Q: What surface does the binder cover? The target is an FeS cluster biogenesis domain-containing protein from an Archaeoglobales archaeon, and the binder is an antibody Fv.

Target sequence: MLISEKAVEYLRENSIKEIRLSLFFDCSIKIKIELRKETSGQGIDFGGINVIADEDTLLFLEGLVIDVDLSNGGLIFRPE

Starting heavy and light chains: VH: EVQLQESGPSLVKPSQTLSLTCSVTGDSVADNNWSWIRKFPGNKLEYMGYIEDDGSTTYHPSLKSRISITRDTSKNQYYLQLNSVTTEDTATYYCARYGGDYWGQGTSVTVSS VL: DIVLTQSPATLSVTPGDSVSLSCRASQSVEDLLHWYQQKSHESPRLLIKYADNRMSGIPSRFSGSGSGTDFTLSINSVETEDFGMYFCQQSYRGRYTFGGGTKLEIK

The two are predicted to dock like this:
Amino acid sequence: MLISEKAVEYLRENSIKEIRLSLFFDCSIKIKIELRKETSGQGIDFGGINVIADEDTLLFLEGLVIDVDLSNGGLIFRPE
Amino acid sequence: EVQLQESGPSLVKPSQTLSLTCSVTGDSVADNNWSWIRKFPGNKLEYMGYIEDDGSTTYHPSLKSRISITRDTSKNQYYLQLNSVTTEDTATYYCARYGGDYWGQGTSVTVSS
Amino acid sequence: DIVLTQSPATLSVTPGDSVSLSCRASQSVEDLLHWYQQKSHESPRLLIKYADNRMSGIPSRFSGSGSGTDFTLSINSVETEDFGMYFCQQSYRGRYTFGGGTKLEIK
């Protein structure tokens, strides 16, 4: 899993220090994103953003990149 | 509406420290990231650095040995200190919100004997 | 450092003309390229963020395009208030640099 440079910059502009990623089921497997202005320090660092996800979530996200779509105002997932 | 205003001396002697203040209204210095940028004679812009909402700083590598950006959240201000100035530091200095959507008016600083 | 090269240095036009301003990066900055306008005696004003995202309040005659190393700011039907300096700026990996600027002036 990678975070694009655009997403890192977008998160920094919004003072976000940590992203928490988890899976949930709602007719299909979907990803929950939680943004925090403080960091636990226990995750994986991507350009100054702490990412917390369990192993199953990281496996599900393999080959995807966290990016930004400013026309929709938020974070998205894209294939590498 | 977010407004930024630079203040400080317009003339500084070589080898002294340049100290500038940015006063912020319409937003909280404690809740955002804040930058200093300067424009040299000849319209060349240089991004000097920024301070984050947690107080951490990032500086342009060429300035890292002599720059300091600090803040006072109780006054809603942040500051630039540039040590050991030379005539090459003569510029217009701007404070700006990180990301570049709000800028101060700029303050002209001349470094001269 | 990533060097941003803007061309032309000066562009002389008549109001109503459409123009394109170029910014080239010495290495890929992906789409982390931003455009500013600075009129005489004013502060820089952010026009376009992330190559093609026009900021709120910026007239629709301004548009941005490009990615990687080659970027363009387009102004369709230049108005008299558009004359001034235009700068590109990159934010790739926290090493921010500006281009040398393009002066848009009345012919």
């Amino acid at each position: 899993m990678l975070i694009s440079e655009k997403a890192v910059e977008y998160l920094r502009e919004n003072s976000i220090k940590e992203i928490r990623l988890s899976l949930f089921f709602d007719c299909s497997i979907k990803i929950k994103i939680e943004l925090r202005k403080e960091t636990s320090g226990q995750g994986i660092d991507f350009g100054g953003i702490n990412v917390i996800a369990d192993e199953d979530t990281l496996l599900f996200l393999e080959g995807l990149v966290i990016d930004v779509d400013l026309s929709n105002g938020g974070l998205i997932f894209r294939p590498e | 509406e977010v407004q930024l205003q630079e203040s400080g001396p317009s003339l500084v002697k070589p080898s002294q420290t340049l100290s500038l203040t940015c006063s912020v209204t319409g937003d909280s210095v404690a809740d955002n990231n804040w930058s200093w940028i300067r424009k040299f004679p000849g319209n060349k812009l240089e991004y000097m650095g920024y301070i984050e909402d947690d107080g951490s700083t990032t500086y342009h590598p060429s300035l890292k040995s002599r720059i300091s950006i600090t803040r006072d959240t109780s006054k809603n201000q942040y500051y630039l200190q540039l040590n050991s100035v030379t005539t090459e530091d003569t510029a217009t200095y701007y404070c700006a919100r990180y990301g570049g959507d709000y800028w101060g008016q700029g303050t002209s600083v001349t470094v001269s004997s | 450092d990533i060097v941003l090269t803007q061309s032309p240095a000066t562009l002389s036009v008549t109001p109503g003309d459409s123009v394109s301003l170029s910014c080239r990066a010495s290495q890929s900055v992906e789409d982390l390229l931003h455009w500013y306008q600075q009129k005489s005696h004013e502060s820089p004003r952010l026009l376009i963020k992330y190559a093609d995202n026009r900021m709120s309040g910026i007239p629709s005659r301004f548009s941005g395009s490009g990615s990687g190393t080659d970027f363009t700011l387009s102004i369709n039907s230049v108005e008299t208030e558009d004359f001034g300096m235009y700068f590109c700026q990159q934010s790739y990996r926290g090493r921010y640099t500006f281009g040398g600027g393009t002066k848009l002036e009345i012919k």

A: It covers a charged helix face made of target E5, K6, E9, R12 and E13, along with K17 on a strand and L70 in a loop. The light chain lies over E5, K6 and L70, the heavy chain reaches R12 and K17, and both meet E9 and E13. Numbering runs sequentially along each chain, without an antibody scheme. All structures and outcomes here are computed, and none is measured.

Q: After light-chain N53Y, does the binder attach better than the starting design?

A: Yes, it is predicted to attach better. This CDR-L2 position rests against target L70 both before and after, while neighbouring light-chain Y50 loses its packing against target E9. An aromatic ring plausibly covers a leucine better than a small polar amide does. This mutant becomes the current lead.

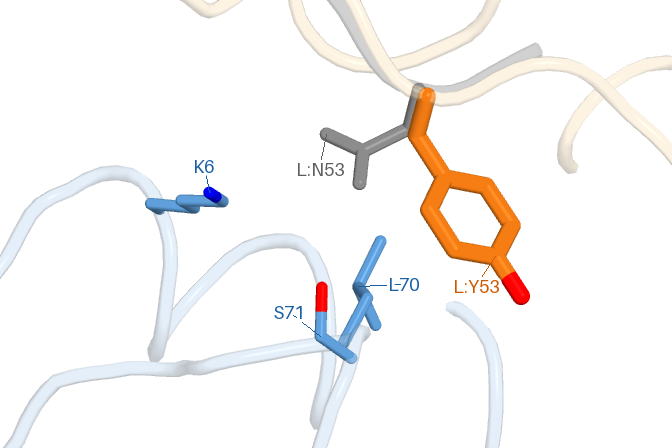
Light-chain N53Y near target K6, L70 and S71, with the old side chain gray, the new one orange and target residues blue. Here and below, any dashes link polar atoms that lie close in one sampled model; only those that persist from model to model count as bonds in the text.

Q: Is heavy-chain N32Q an improvement over the current lead?

A: No, it is predicted to be on par. In CDR-H1, the asparagine only grazes target S15, and the longer glutamine grazes E13 as well. Neither amide makes a firm contact, so the lead stays as it is.

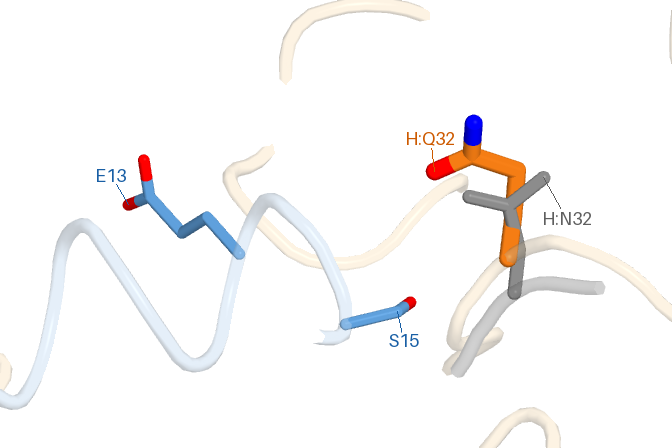
Heavy-chain N32Q with target E13 and S15.

Q: What happens to binding when the binder carries heavy-chain Y50N?

A: Predicted binding stays level. The CDR-H2 tyrosine lies against target R12, whereas asparagine finds no steady partner, and heavy-chain D53 settles against target S15. Either the ring contributes little or the new contact offsets its loss. The substitution is not kept.

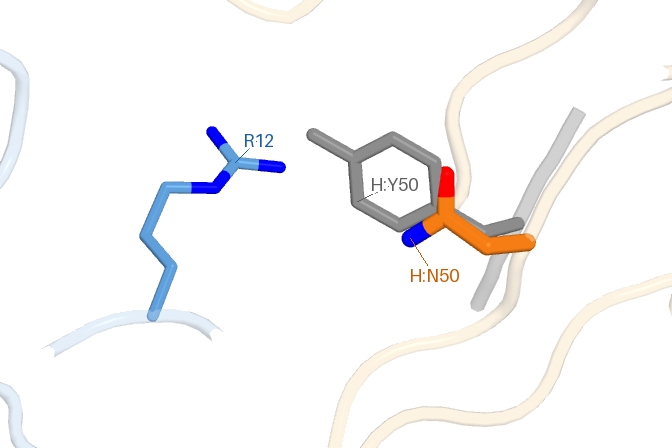
Heavy-chain Y50N with target R12.

Q: Does light-chain D31N/S91Y disrupt association with the target?

A: Yes, the predicted association is disrupted. In CDR-L1, neutral asparagine gives up the aspartate's salt bridge to target K6 and only brushes it. In CDR-L3, tyrosine meets target E9 as serine does, but with far more bulk.

Light-chain Y50 also loses its hydrogen bond to target E13, and light-chain Y96 its packing against E9, although heavy-chain D53 gains contact with target S15. Lost charge pairing, crowding or both could be responsible. Neither substitution is carried forward.

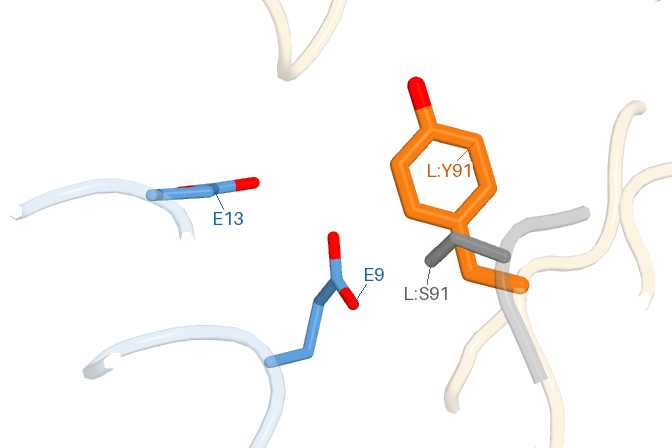
Light-chain S91Y with target E9 and E13.

Q: With heavy-chain G99S and light-chain D31E together, is binding tightened or loosened?

A: Tightened, according to the prediction. In CDR-H3, serine sits against target E13, which glycine hardly reaches. The light-chain glutamate keeps the salt bridge to target K6, though without the aspartate's close packing. The added side chain may fill a gap, or the longer acid may reach the lysine more comfortably, but the two effects cannot be separated. Both substitutions join the current lead.

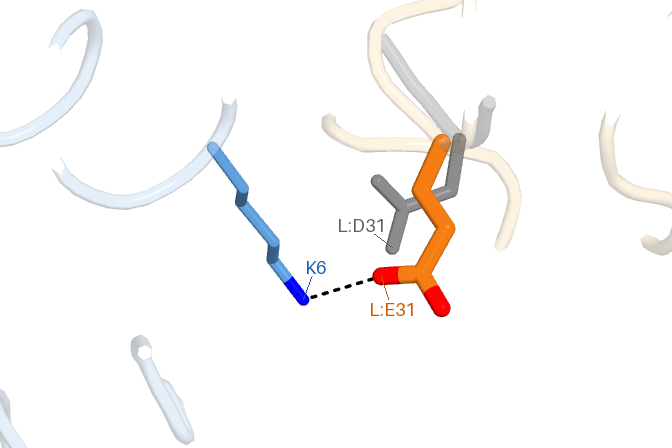
Light-chain D31E with target K6.

Q: On this new background, does heavy-chain N32Q make the binder attach better?

A: No, predicted attachment is about as before. Asparagine and glutamine both skim target E13 and S15 here, so the extra length adds no real contact. The lead keeps asparagine.

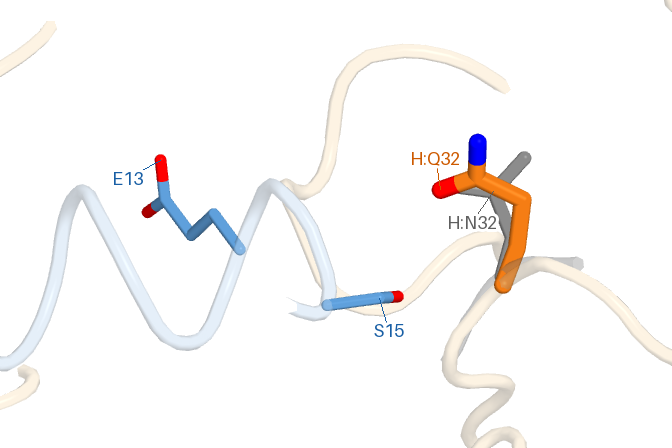
Heavy-chain N32Q beside target E13 and S15.

Q: Is light-chain R93L an improvement over the current lead?

A: No, it is a predicted step backward. The CDR-L3 arginine lies along target E5 and forms a salt bridge with it. Leucine keeps the packing and shows a backbone hydrogen bond to E5, but it cannot pair with the charge. That pairing seems to be the more valuable interaction, and arginine stays.

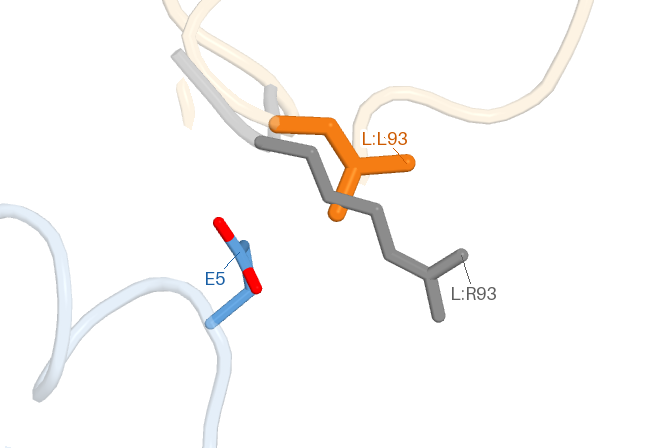
Light-chain R93L with target E5.

Q: What happens to binding with light-chain Y92F?

A: It is expected to stay level. Either ring at this CDR-L3 position leans on target E5, which suggests that the tyrosine hydroxyl adds little. The lead is unchanged.

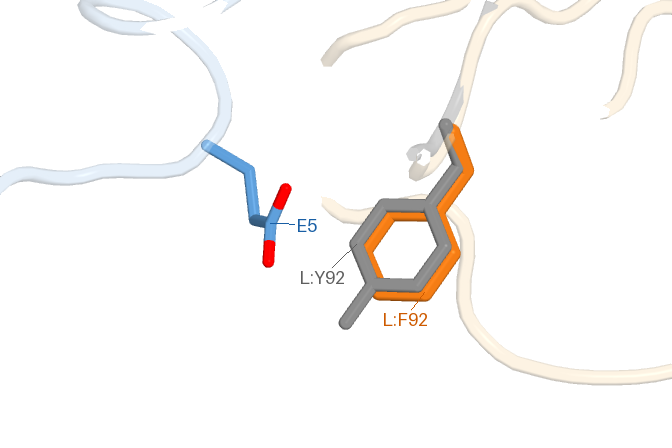
Light-chain Y92F with target E5.

Q: Does heavy-chain Y98W disrupt association?

A: Yes, association is predicted to suffer. The CDR-H3 tyrosine hydrogen-bonds to target E9 and nestles against E9, R12 and E13. Tryptophan keeps R12 and E13 but lets go of E9.

The surroundings shift too. Light-chain Y96 loses its hydrogen bond to target E9 while light-chain S91 gains one. Heavy-chain E52 moves its salt bridge from target K17 to R12, heavy-chain Y50 leaves R12, and heavy-chain D53 gains a hydrogen bond to target S15. The larger ring, with no hydroxyl, apparently fits this central spot less well, and it is not kept.

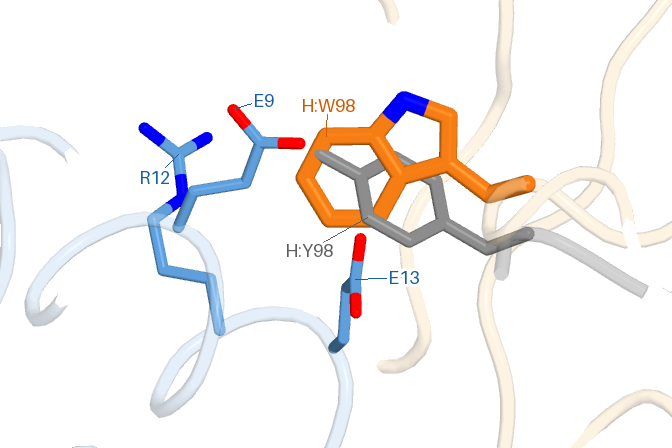
Heavy-chain Y98W with target E9, R12 and E13.

Q: With heavy-chain D53S, is binding tightened or loosened?

A: Tightened, by the look of the prediction. The CDR-H2 aspartate rests on target S15 and forms a salt bridge with K17, while serine only lightly touches S15, K17 and K37. However, heavy-chain D54 now lies against target K17, and heavy-chain D31 gains a backbone hydrogen bond to target K37.

Heavy-chain E52 and D54 already pair with K17, so another acid may be surplus, and removing it may ease repulsion and let the loops settle. This mutant becomes the current lead.

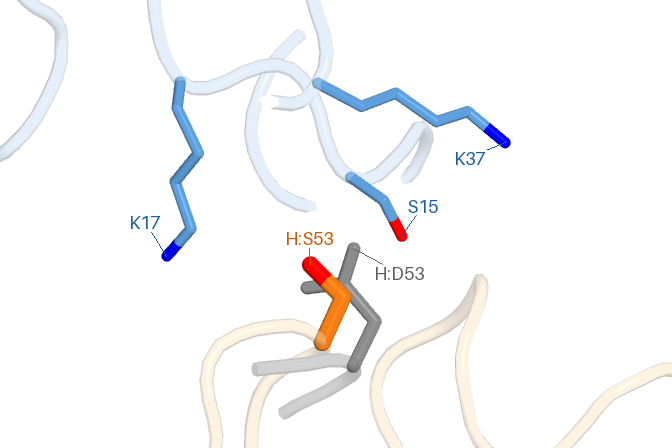
Heavy-chain D53S with target S15, K17 and K37.

Q: With that serine in place, does the binder attach better after heavy-chain N32Q?

A: No, it is again modelled to attach about as before. Glutamine extends the asparagine's faint contact with target S15 to E13 without engaging either firmly. It is not adopted.

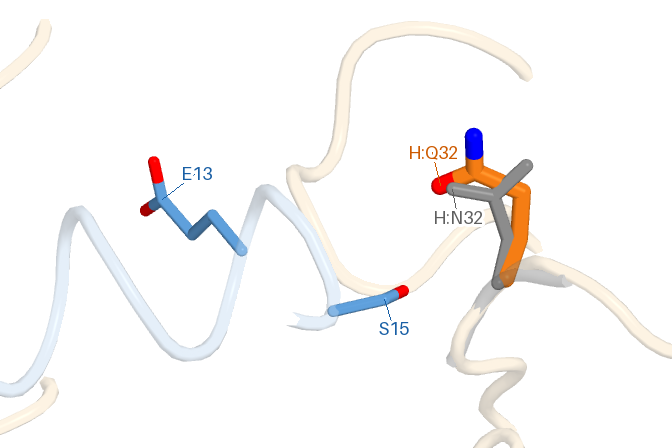
Heavy-chain N32Q near target E13 and S15.

Q: Is light-chain S91E an improvement over the current lead?

A: No, the prediction makes it a step backward. Glutamate still touches target E9, as serine does, but it brings a negative charge close to both E9 and E13. The backbone hydrogen bond from heavy-chain D31 to target K37 also disappears. Repulsion is a likely cause, and size may contribute, since the mutant with tyrosine here also fares worse. Serine stays.

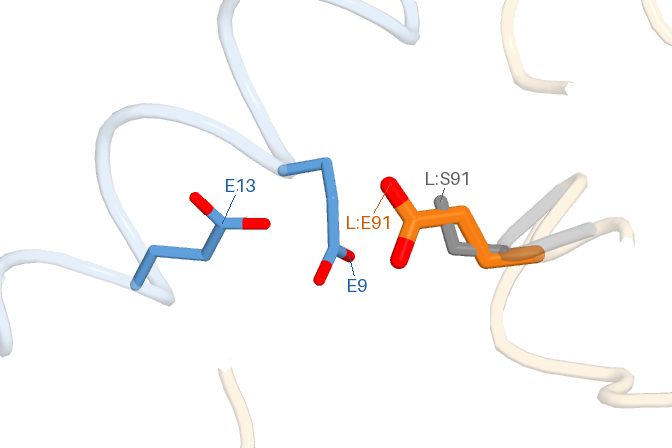
Light-chain S91E with target E9 and E13.

Q: What happens to binding when the present lead carries light-chain Y92F?

A: Computed binding stays level once more. Phenylalanine preserves the ring's contact with target E5, so the hydroxyl looks dispensable on this background too. With nothing gained, tyrosine remains.

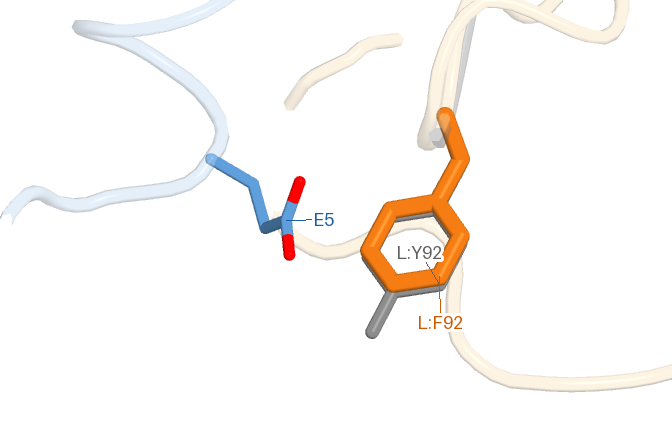
Light-chain Y92F beside target E5.

Q: Does heavy-chain S56A disrupt association?

A: No, predicted association is unaffected. Neither serine nor alanine at this CDR-H2 position makes lasting contact with the target, so removing the hydroxyl breaks nothing at the interface. The lead is unchanged.

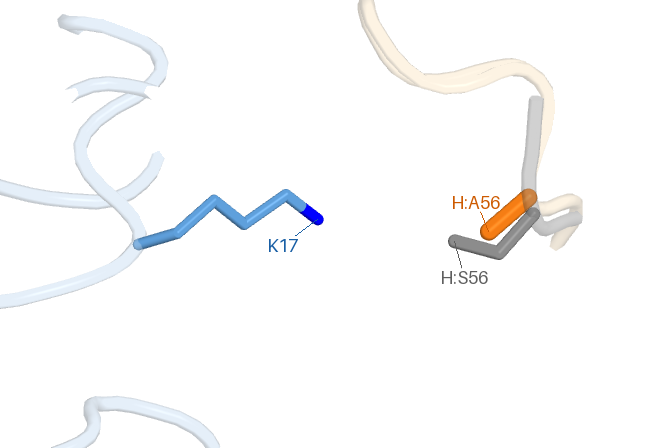
Heavy-chain S56A with target K17.

Q: With heavy-chain Y98D, is binding tightened or loosened?

A: Greatly loosened, in the prediction. Aspartate forms a salt bridge with target R12 but gives up the tyrosine's hydrogen bond to E9 and its packing across E9, R12 and E13. Heavy-chain S99 also comes away from target E13.

New contacts, from light-chain Y50 to target Y10 and a hydrogen bond from light-chain Y96 to target R12, do not make up for this. As with tryptophan, the hold on E9 is lost, and here the aromatic cover probably matters too, replaced as it is by an acid near the target's glutamates. Tyrosine stays.

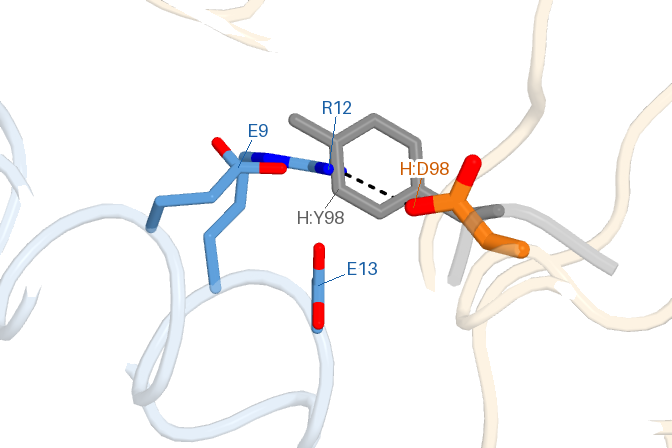
Heavy-chain Y98D with target E9, R12 and E13.

Q: After light-chain E30D, does the binder attach better?

A: No, it is expected to attach about as before. The CDR-L1 glutamate lies against target E5, and the shorter aspartate scarcely reaches it. A contact between like charges may be worth little to begin with. The lead keeps glutamate.

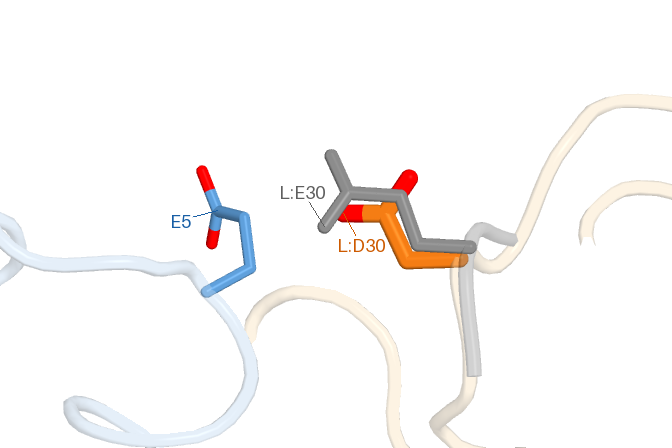
Light-chain E30D with target E5.

Q: Is heavy-chain D31S an improvement over the current lead?

A: No, it is computed to be on par. This CDR-H1 position makes backbone hydrogen bonds to target S15 and K37 with either residue, which would explain why the side chain matters little. Aspartate remains.

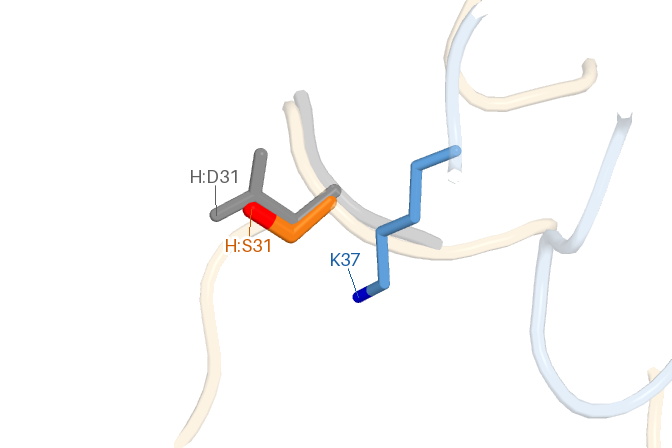
Heavy-chain D31S with target K37.

Q: What happens to binding when heavy-chain Y50D is combined with light-chain L32Y?

A: Predicted binding deteriorates sharply. In the current lead, heavy-chain Y50 rests on target R12, and light-chain L32 in CDR-L1 fits against target E5, K6 and E9. The mutant cannot be placed on the target with confidence, so there are no new contacts to explain the result.

Tyrosine may be too large for the leucine's place. Asparagine is tolerated at heavy-chain position 50, but a charged aspartate need not be, so neither substitution can be singled out. Both are dropped.

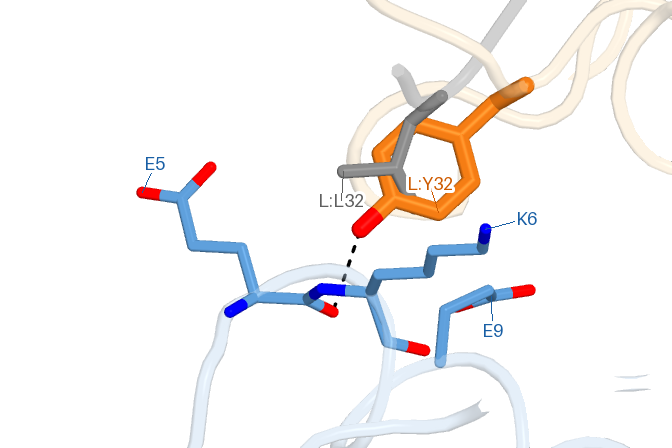
Light-chain L32Y with target E5, K6 and E9.

Q: Which design is best overall?

A: It is the one carrying heavy-chain D53S/G99S and light-chain D31E/N53Y. It is predicted to bind far better than the starting design, and its modelled interface is moderately confident.

Final heavy and light chains: VH: EVQLQESGPSLVKPSQTLSLTCSVTGDSVADNNWSWIRKFPGNKLEYMGYIESDGSTTYHPSLKSRISITRDTSKNQYYLQLNSVTTEDTATYYCARYSGDYWGQGTSVTVSS VL: DIVLTQSPATLSVTPGDSVSLSCRASQSVEELLHWYQQKSHESPRLLIKYADYRMSGIPSRFSGSGSGTDFTLSINSVETEDFGMYFCQQSYRGRYTFGGGTKLEIK

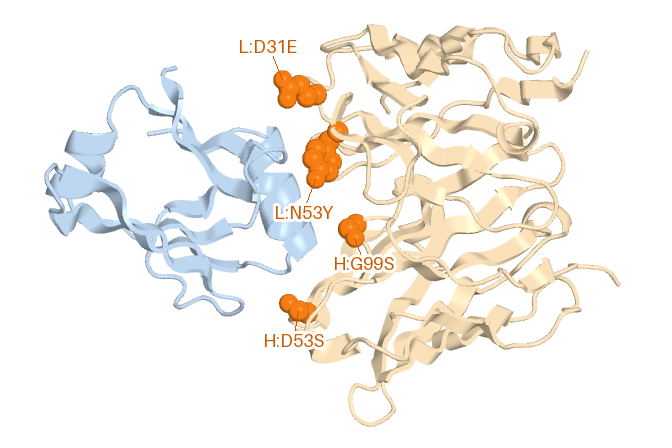
The whole final complex, with the target pale blue, the binder pale orange and the side chains that differ from the start as orange spheres.

Q: What does this target want from a binder?

A: At the centre of the helix, the predictions favor a tyrosine at heavy-chain position 98, covering target E9, R12 and E13 and hydrogen-bonding to E9. Light-chain Y96 also bonds to E9, and a small, neutral serine suits light-chain position 91 beside it. Light-chain L32, Y50 and K49 and heavy-chain N33 complete the hold on the helix, though none is varied on its own.

Around that centre, they favor complementary charges: light-chain R93 for target E5, an acid at light-chain position 31 for K6, and heavy-chain E52 and D54 for K17, with serine preferred to another acid at heavy-chain position 53. Target L70 is better served by tyrosine than asparagine at light-chain position 53. Heavy-chain S99 against target E13 is favored as a pair with light-chain E31.

The predictions argue against tryptophan or aspartate at heavy-chain position 98, an acid at light-chain position 91, and losing the charge at light-chain position 93. They also disfavor light-chain D31N/S91Y, and especially heavy-chain Y50D with light-chain L32Y. Heavy-chain positions 31, 32 and 56 and light-chain positions 30 and 92 accept the modest substitutions tried, with no predicted gain.